Client: The target is the DEAD box helicase DbpA/CsdA RNA-binding domain-containing protein from an unclassified Mesorhizobium.

Target sequence: MERFGQRVRTRDVVPVPSGSPVRLSLGFLHGANTPEAARILVKRQLPLRTAHAILTEMVDHGKAFVTVPCVDDLLALKNELSSAGVIAKVHAPRPISVREVRDRT

Starting minibinder: SRRIRRLIRIARREMRRALRRVESEEEAIDIFVEKYRELMRLVSPRERGEFMREFWRLWRELYREMEQ

Folding the sequences together gives this model.
Amino acid sequence: MERFGQRVRTRDVVPVPSGSPVRLSLGFLHGANTPEAARILVKRQLPLRTAHAILTEMVDHGKAFVTVPCVDDLLALKNELSSAGVIAKVHAPRPISVREVRDRT
Amino acid sequence: SRRIRRLIRIARREMRRALRRVESEEEAIDIFVEKYRELMRLVSPRERGEFMREFWRLWRELYREMEQ
């Protein structure tokens, strides 16, 4: 009964995942392999529940947004998603004119 | 289409059976990916959109069951 919800036990100590959060917009090509896309996202520490929900939204509305927790190689992530028919673009959380150009105040 | 519905019915049965034995979310994802890949080979190009949507619905259904 409790096969899920348990931590994966492949190792006692999980190395700290490298990389930083990246916010992406996701679109897709017809016939995208959405289960494969979920696998790719989970590899970057996105919980499966979240991956499923985001890909559901993508399929329903043509686009979805997700913050992927541990991206150490954005190009690799985009290429893997592209191979599954999912097109990822970096999505800034706010218009650049406000945050990027000015000081923190 | 009746053909896609038949494929989904078979997938549901087989995946539900396999999902009872998985021990992690990673293994569950492998089940979905493998079945999707297998059945997509039987789907004509013009049916791919319908199959994707029906398989996605099935995935949502089965995933909800696993979380219960």

Consultant: All structures and binding effects discussed here are computed, not measured.

Client: What does Y36→K/M40→H do to the binder?

Consultant: In helix 2, Y36 hydrogen-bonds to the target's A32 backbone and lies against its N33 and P35, while M40 grazes target G31. The variant is inferior by the score, with no reliable pose. Losing the ring may matter, but the replacements cannot be separated.

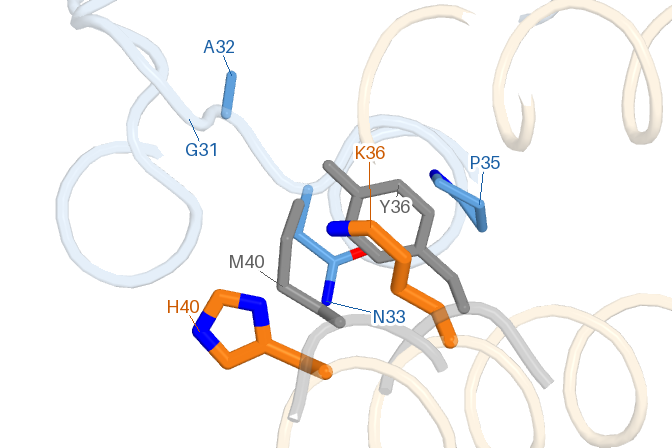
Y36→K/M40→H near target G31, A32, N33 and P35, with old side chains gray, new ones orange and target residues blue. The close-ups each come from a single predicted structure, whose polar contacts are dashed; only those that persist from model to model count as bonds in the text.

Client: And R20→K/F55→M/E67→D?

Consultant: R20 has no lasting contact. In helix 3, F55 rests on target P35 and E67 brushes target R49. The modelled interface deteriorates, leaving the pose uncertain. Rings pack well against proline, so F55→M is a plausible cause.

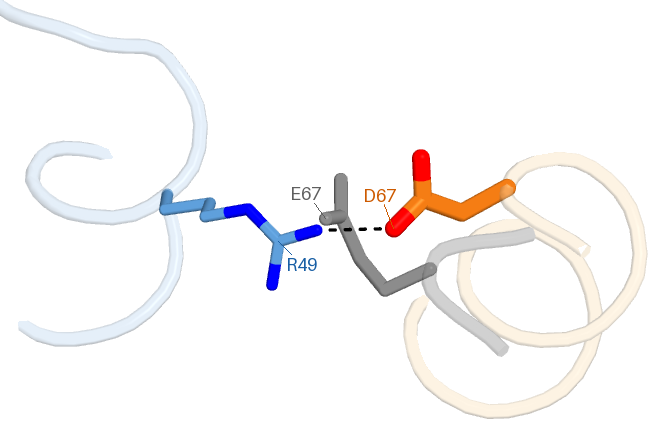
E67→D beside target R49.

Client: How about E23→D/R37→A?

Consultant: Loop residue E23 has no steady partner; R37 forms a salt bridge with target E36 but sits near the positive target R39. The prediction is about level. Neither new residue engages the target, and the lost attraction and repulsion may cancel.

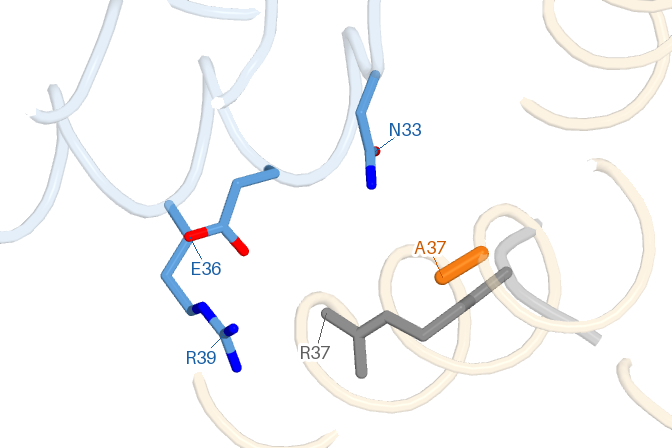
R37→A near target N33, E36 and R39.

Client: What happens with F32→L/Y63→E?

Consultant: F32 skims target P35. Y63 lies against target L48 and R49 and hydrogen-bonds to the latter's backbone. The score hardly moves. L32 still skims the proline and E63 loses the tyrosine's contacts, though a salt bridge from binder R53 to target D60 may compensate.

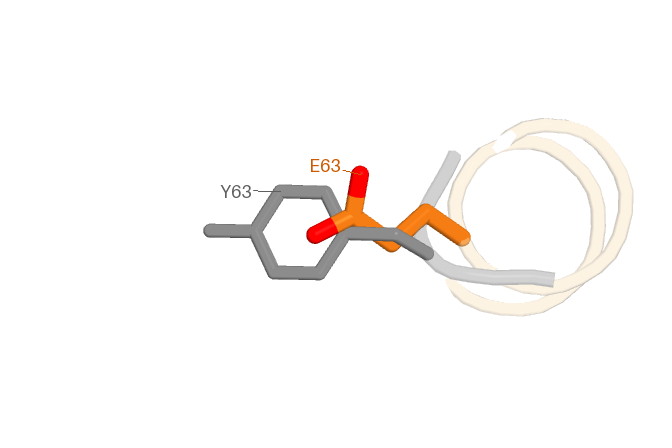
Y63→E, with the old binder laid onto the new pose and no target residue near enough to draw.

Client: What about E26→L/Y36→W?

Consultant: E26 makes no regular contact, and Y36 sits by target A32, N33 and P35. The variant ties with the parent sequence in the prediction. L26 reaches target V42 and W36 hydrogen-bonds to target N33, but the pose shifts and binder M52 leaves target F28 and A32, perhaps offsetting the gains.

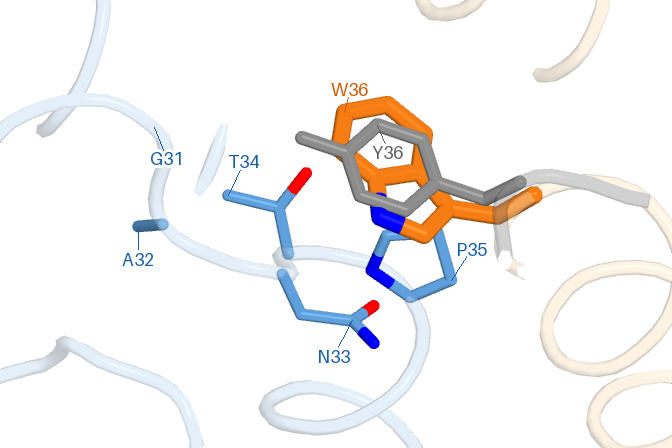
Y36→W beside the target stretch from G31 to P35.

Client: And R20→Q/R21→L/Y63→S?

Consultant: Neither helix 1 arginine holds the target, whereas Y63 meets its L48 and R49. This comes out behind in the prediction. Q20 and L21 stay unengaged, and S63 only grazes target H52. An earlier variant tolerated losing the tyrosine, so the contacts don't fully explain this.

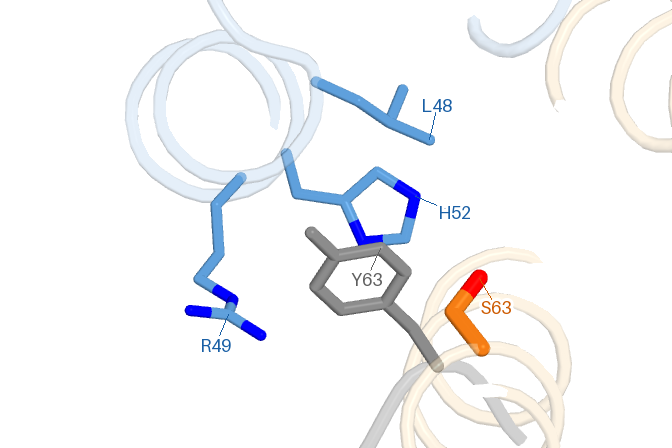
Y63→S near target L48, R49 and H52.

Client: How does R37→D/F55→K fare?

Consultant: R37 pairs with target E36, and F55 covers target P35. The modelled interface deteriorates sharply, and no dependable pose emerges. Aspartate could repel the glutamate, and lysine puts charge on a nonpolar patch; either might be responsible.

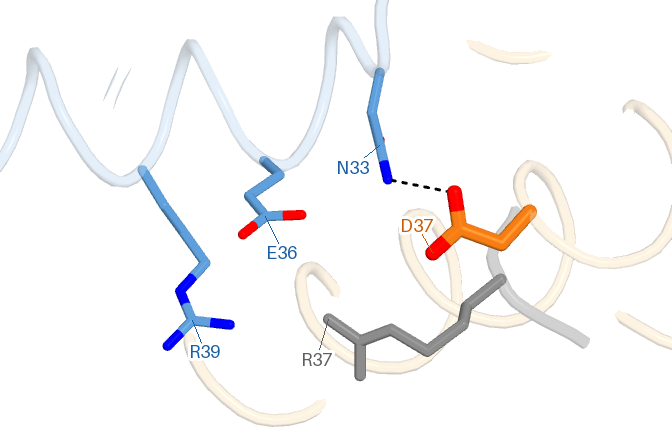
R37→D near target N33, E36 and R39.

Client: What of F32→M/R60→L?

Consultant: F32 has only a glancing contact with target P35, and R60 leans on target H52. The variant is far superior by the score and becomes the parent sequence. M32 now packs against the proline, while L60 keeps the histidine contact. Binder V33 gains a backbone hydrogen bond with target N33, and binder R48 reaches target H30. Flexible methionine and uncharged leucine probably seat the helices better, though their shares are unknown.

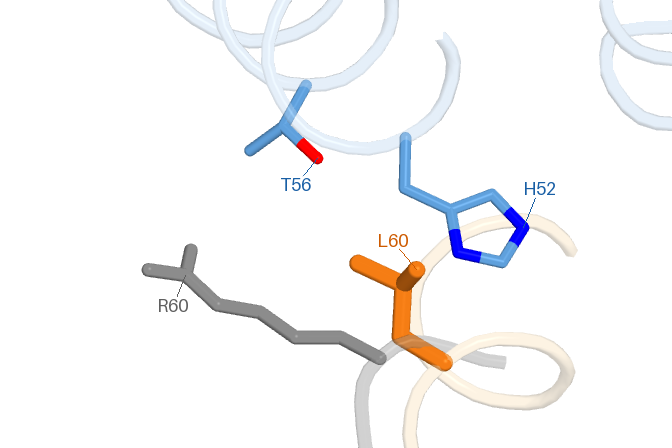
R60→L beside target H52 and T56.

Client: From there, what does W56→H/Y63→L do?

Consultant: W56 spans target T34, P35, H52, L55 and V59 and hydrogen-bonds to target T56; Y63 touches target L48 and H52. The modelled interface improves, and both replacements are carried forward. H56 hydrogen-bonds to both threonines, including the T56 backbone, and binder W59 gains a hydrogen bond to target T34. L63 makes only faint contact. A compact polar ring seems to suit the threonines.

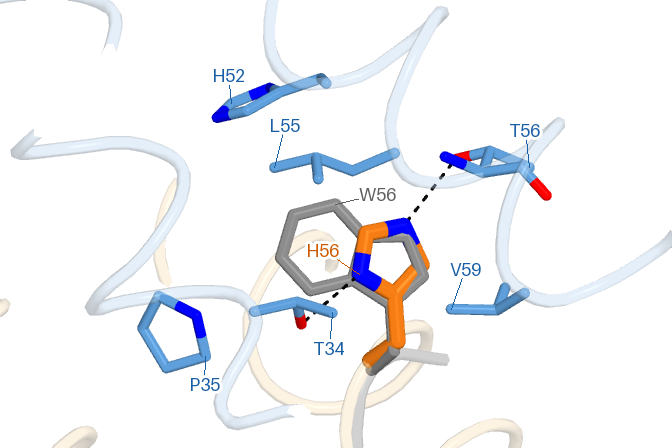
W56→H among target T34, P35, H52, L55, T56 and V59.

Client: And R48→L/F55→L/L60→K?

Consultant: These residues sit on target H30, P35 and H52, respectively. The variant is inferior by the score. Binder L48 and K60 keep those partners, but L55 lets go of the proline, and the hydrogen bonds from binder Y36 and W59 disappear. The smaller side chain at 55 may loosen the fit.

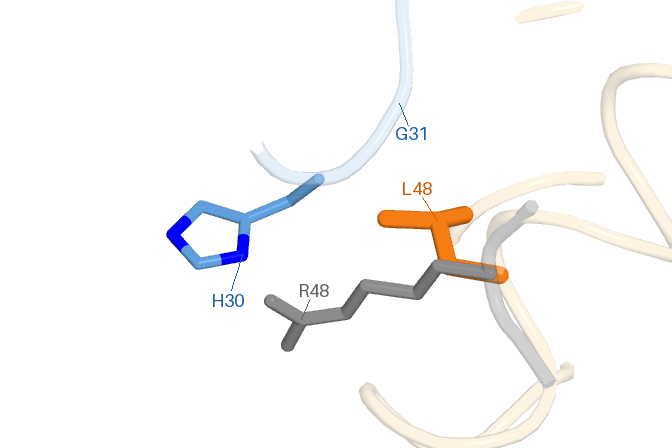
R48→L beside target H30 and G31.

Client: What about F55→Y/R57→F?

Consultant: F55 contacts target P35, and R57 forms a salt bridge with target D60. The prediction is essentially unchanged. Y55 keeps a ring on the proline, F57 meets target T56, and binder R53 takes over the salt bridge, which probably cushions the loss.

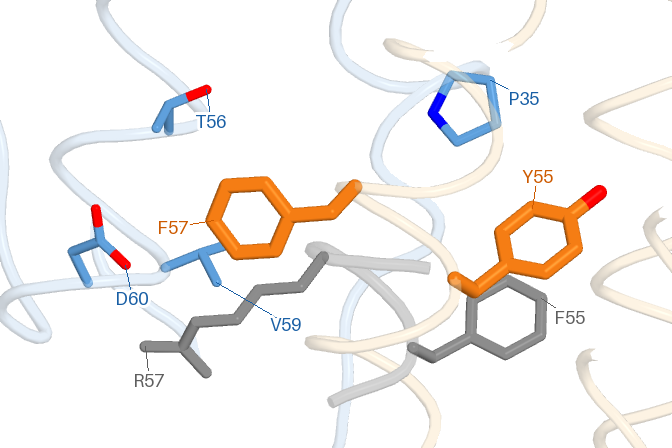
R57→F/F55→Y near target P35, T56, V59 and D60.

Client: How does M32→W/M52→Y/W59→V do?

Consultant: M32 touches target P35, and M52 lies across target F28, G31, A32 and V59. W59 covers target T34, P35, A38 and H52, hydrogen-bonding to the threonine. This comes out far behind in the prediction. W32 extends to target L48 and H52, Y52 trades target G31 for T34, and binder V59 retains only the histidine. Bulk at 32 and 52, a gap at 59, or both may spoil the fit.

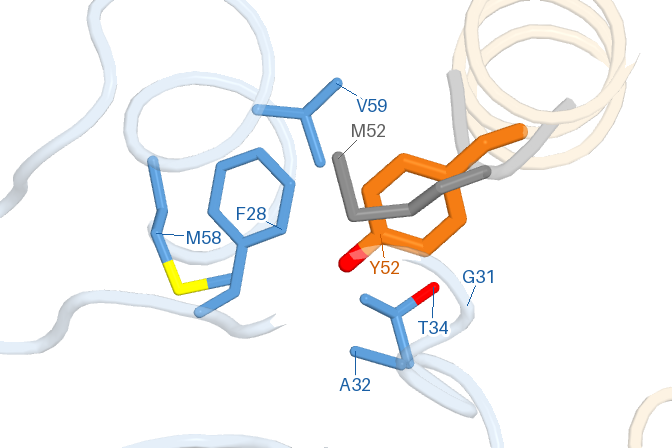
M52→Y among target F28, G31, A32, T34, M58 and V59.

Client: And I29→Q/H56→Y/L60→H?

Consultant: I29 rests against target P35 and R39, H56 bonds to target T34 and T56, and L60 meets target H52. The variant is much inferior by the score, without a trustworthy pose. Tyrosine may not reproduce the histidine's hydrogen bonds, and two nonpolar contacts also turn polar.

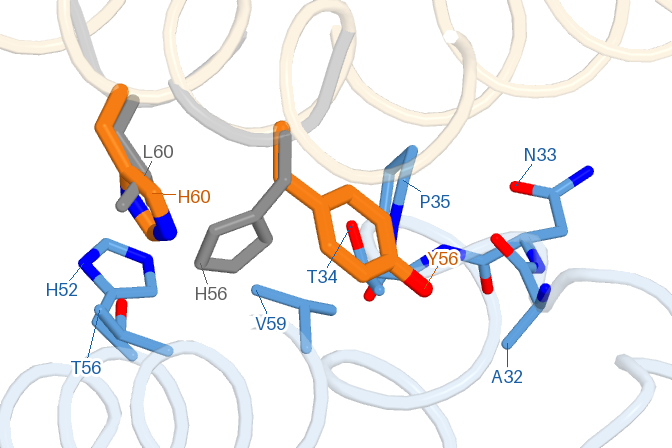
H56→Y/L60→H, laid onto the parent sequence's pose, near target T34, P35, H52 and T56.

Client: What does R37→Y/R53→K do?

Consultant: R37 pairs with target E36, and R53 lies on target V59. The modelled interface holds steady. Y37 hydrogen-bonds to target E36 and the S83 backbone, and K53 keeps the valine contact. The salt bridge again looks dispensable.

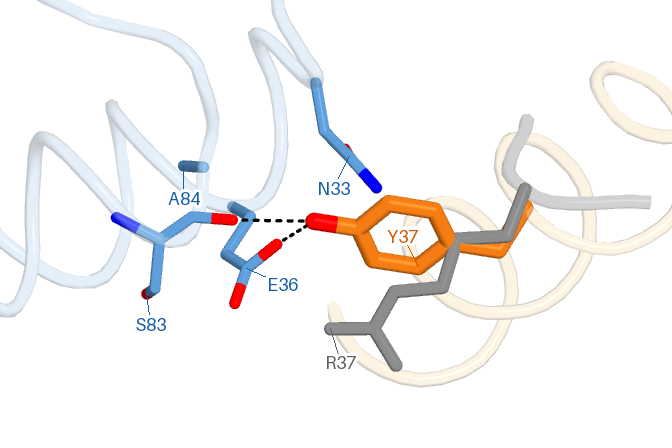
R37→Y near target N33, E36, S83 and A84.

Client: And V33→M/F55→L?

Consultant: V33 touches target P35 and E36, with a backbone hydrogen bond to target N33; F55 also touches the proline. The modelled interface deteriorates greatly. M33 preserves the valine's contacts, but L55 again leaves the proline and binder W59 loses its hydrogen bond. That points to the missing ring, though crowding by methionine could contribute.

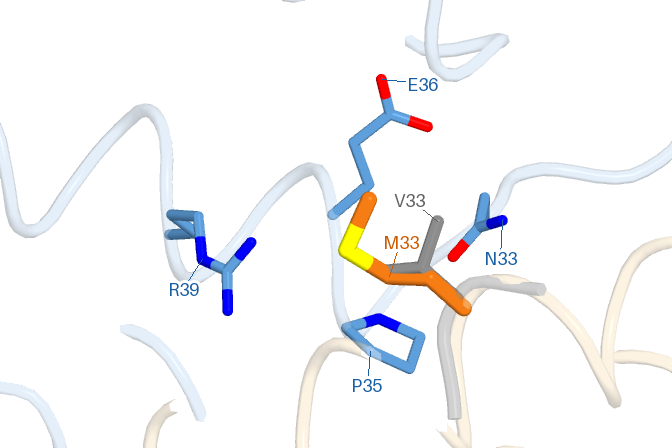
V33→M beside target N33, P35, E36 and R39.

Client: What happens with G49→N/W59→F/L63→M?

Consultant: G49 has no persistent contact, W59 covers target T34, P35, A38 and H52, and L63 brushes target L48 and H52. The variant comes out ahead in the prediction and becomes the parent sequence. N49 lies against target F28 and H30 and hydrogen-bonds to the backbone of target L29 and G31. F59 keeps the tryptophan's packing without its hydrogen bond, and M63 settles on the histidine. Asparagine's amide suits exposed loop backbone and may drive the gain, but no variant isolates it.

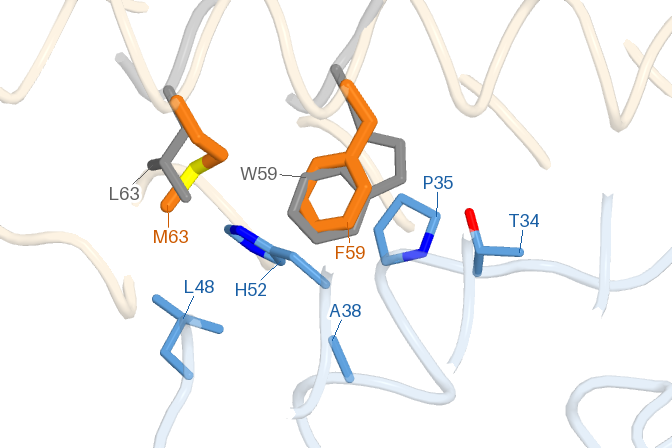
W59→F/L63→M near target T34, P35, A38, L48 and H52.

Client: And D30→A/V33→A?

Consultant: D30 forms a salt bridge with target R39, and V33 meets target N33, P35 and E36. The two designs are about even by the score. A30 still touches the arginine and A33 keeps the backbone hydrogen bond, so neither original side chain seems essential.

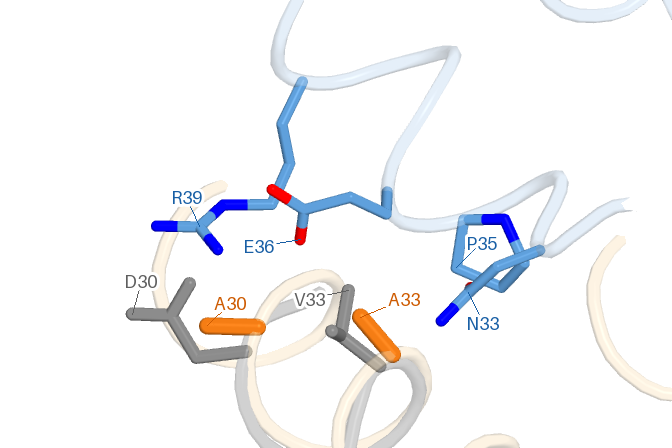
V33→A/D30→A beside target N33, P35, E36 and R39.

Client: Which design is best overall?

Consultant: The one carrying F32→M/G49→N/W56→H/W59→F/R60→L/Y63→M. It is far superior to the start by the score, with a confidently predicted interface.

Final sequence: SRRIRRLIRIARREMRRALRRVESEEEAIDIMVEKYRELMRLVSPRERNEFMREFHRLFLELMREMEQ

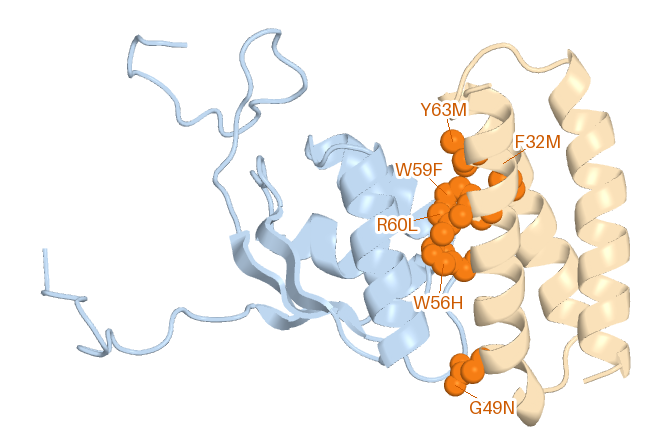
The final complex, with the target pale blue, the binder pale orange and side chains that differ from the start as orange spheres.

Client: What does this target want from a binder?

Consultant: The predictions favor nonpolar packing around target P35 and H52: isoleucine at binder position 29, methionine at 32 and 63, aromatic rings at 55 and 59, and leucine at 60. They favor histidine at 56 for target T34 and T56. Along the target loop from F28 to N33, they favor asparagine at 49, methionine at 52 and a hydrogen-bonding ring at 36. Salt bridges from binder 30, 37 and 57 appear optional.

The clearest thing to avoid is a nonaromatic residue at 55, since every such variant falls behind in the prediction. Lysine at 36, valine at 59, tyrosine at 52 or 56 and tryptophan at 32 are also suspect. Because replacements always come in groups, each single-position preference remains an inference.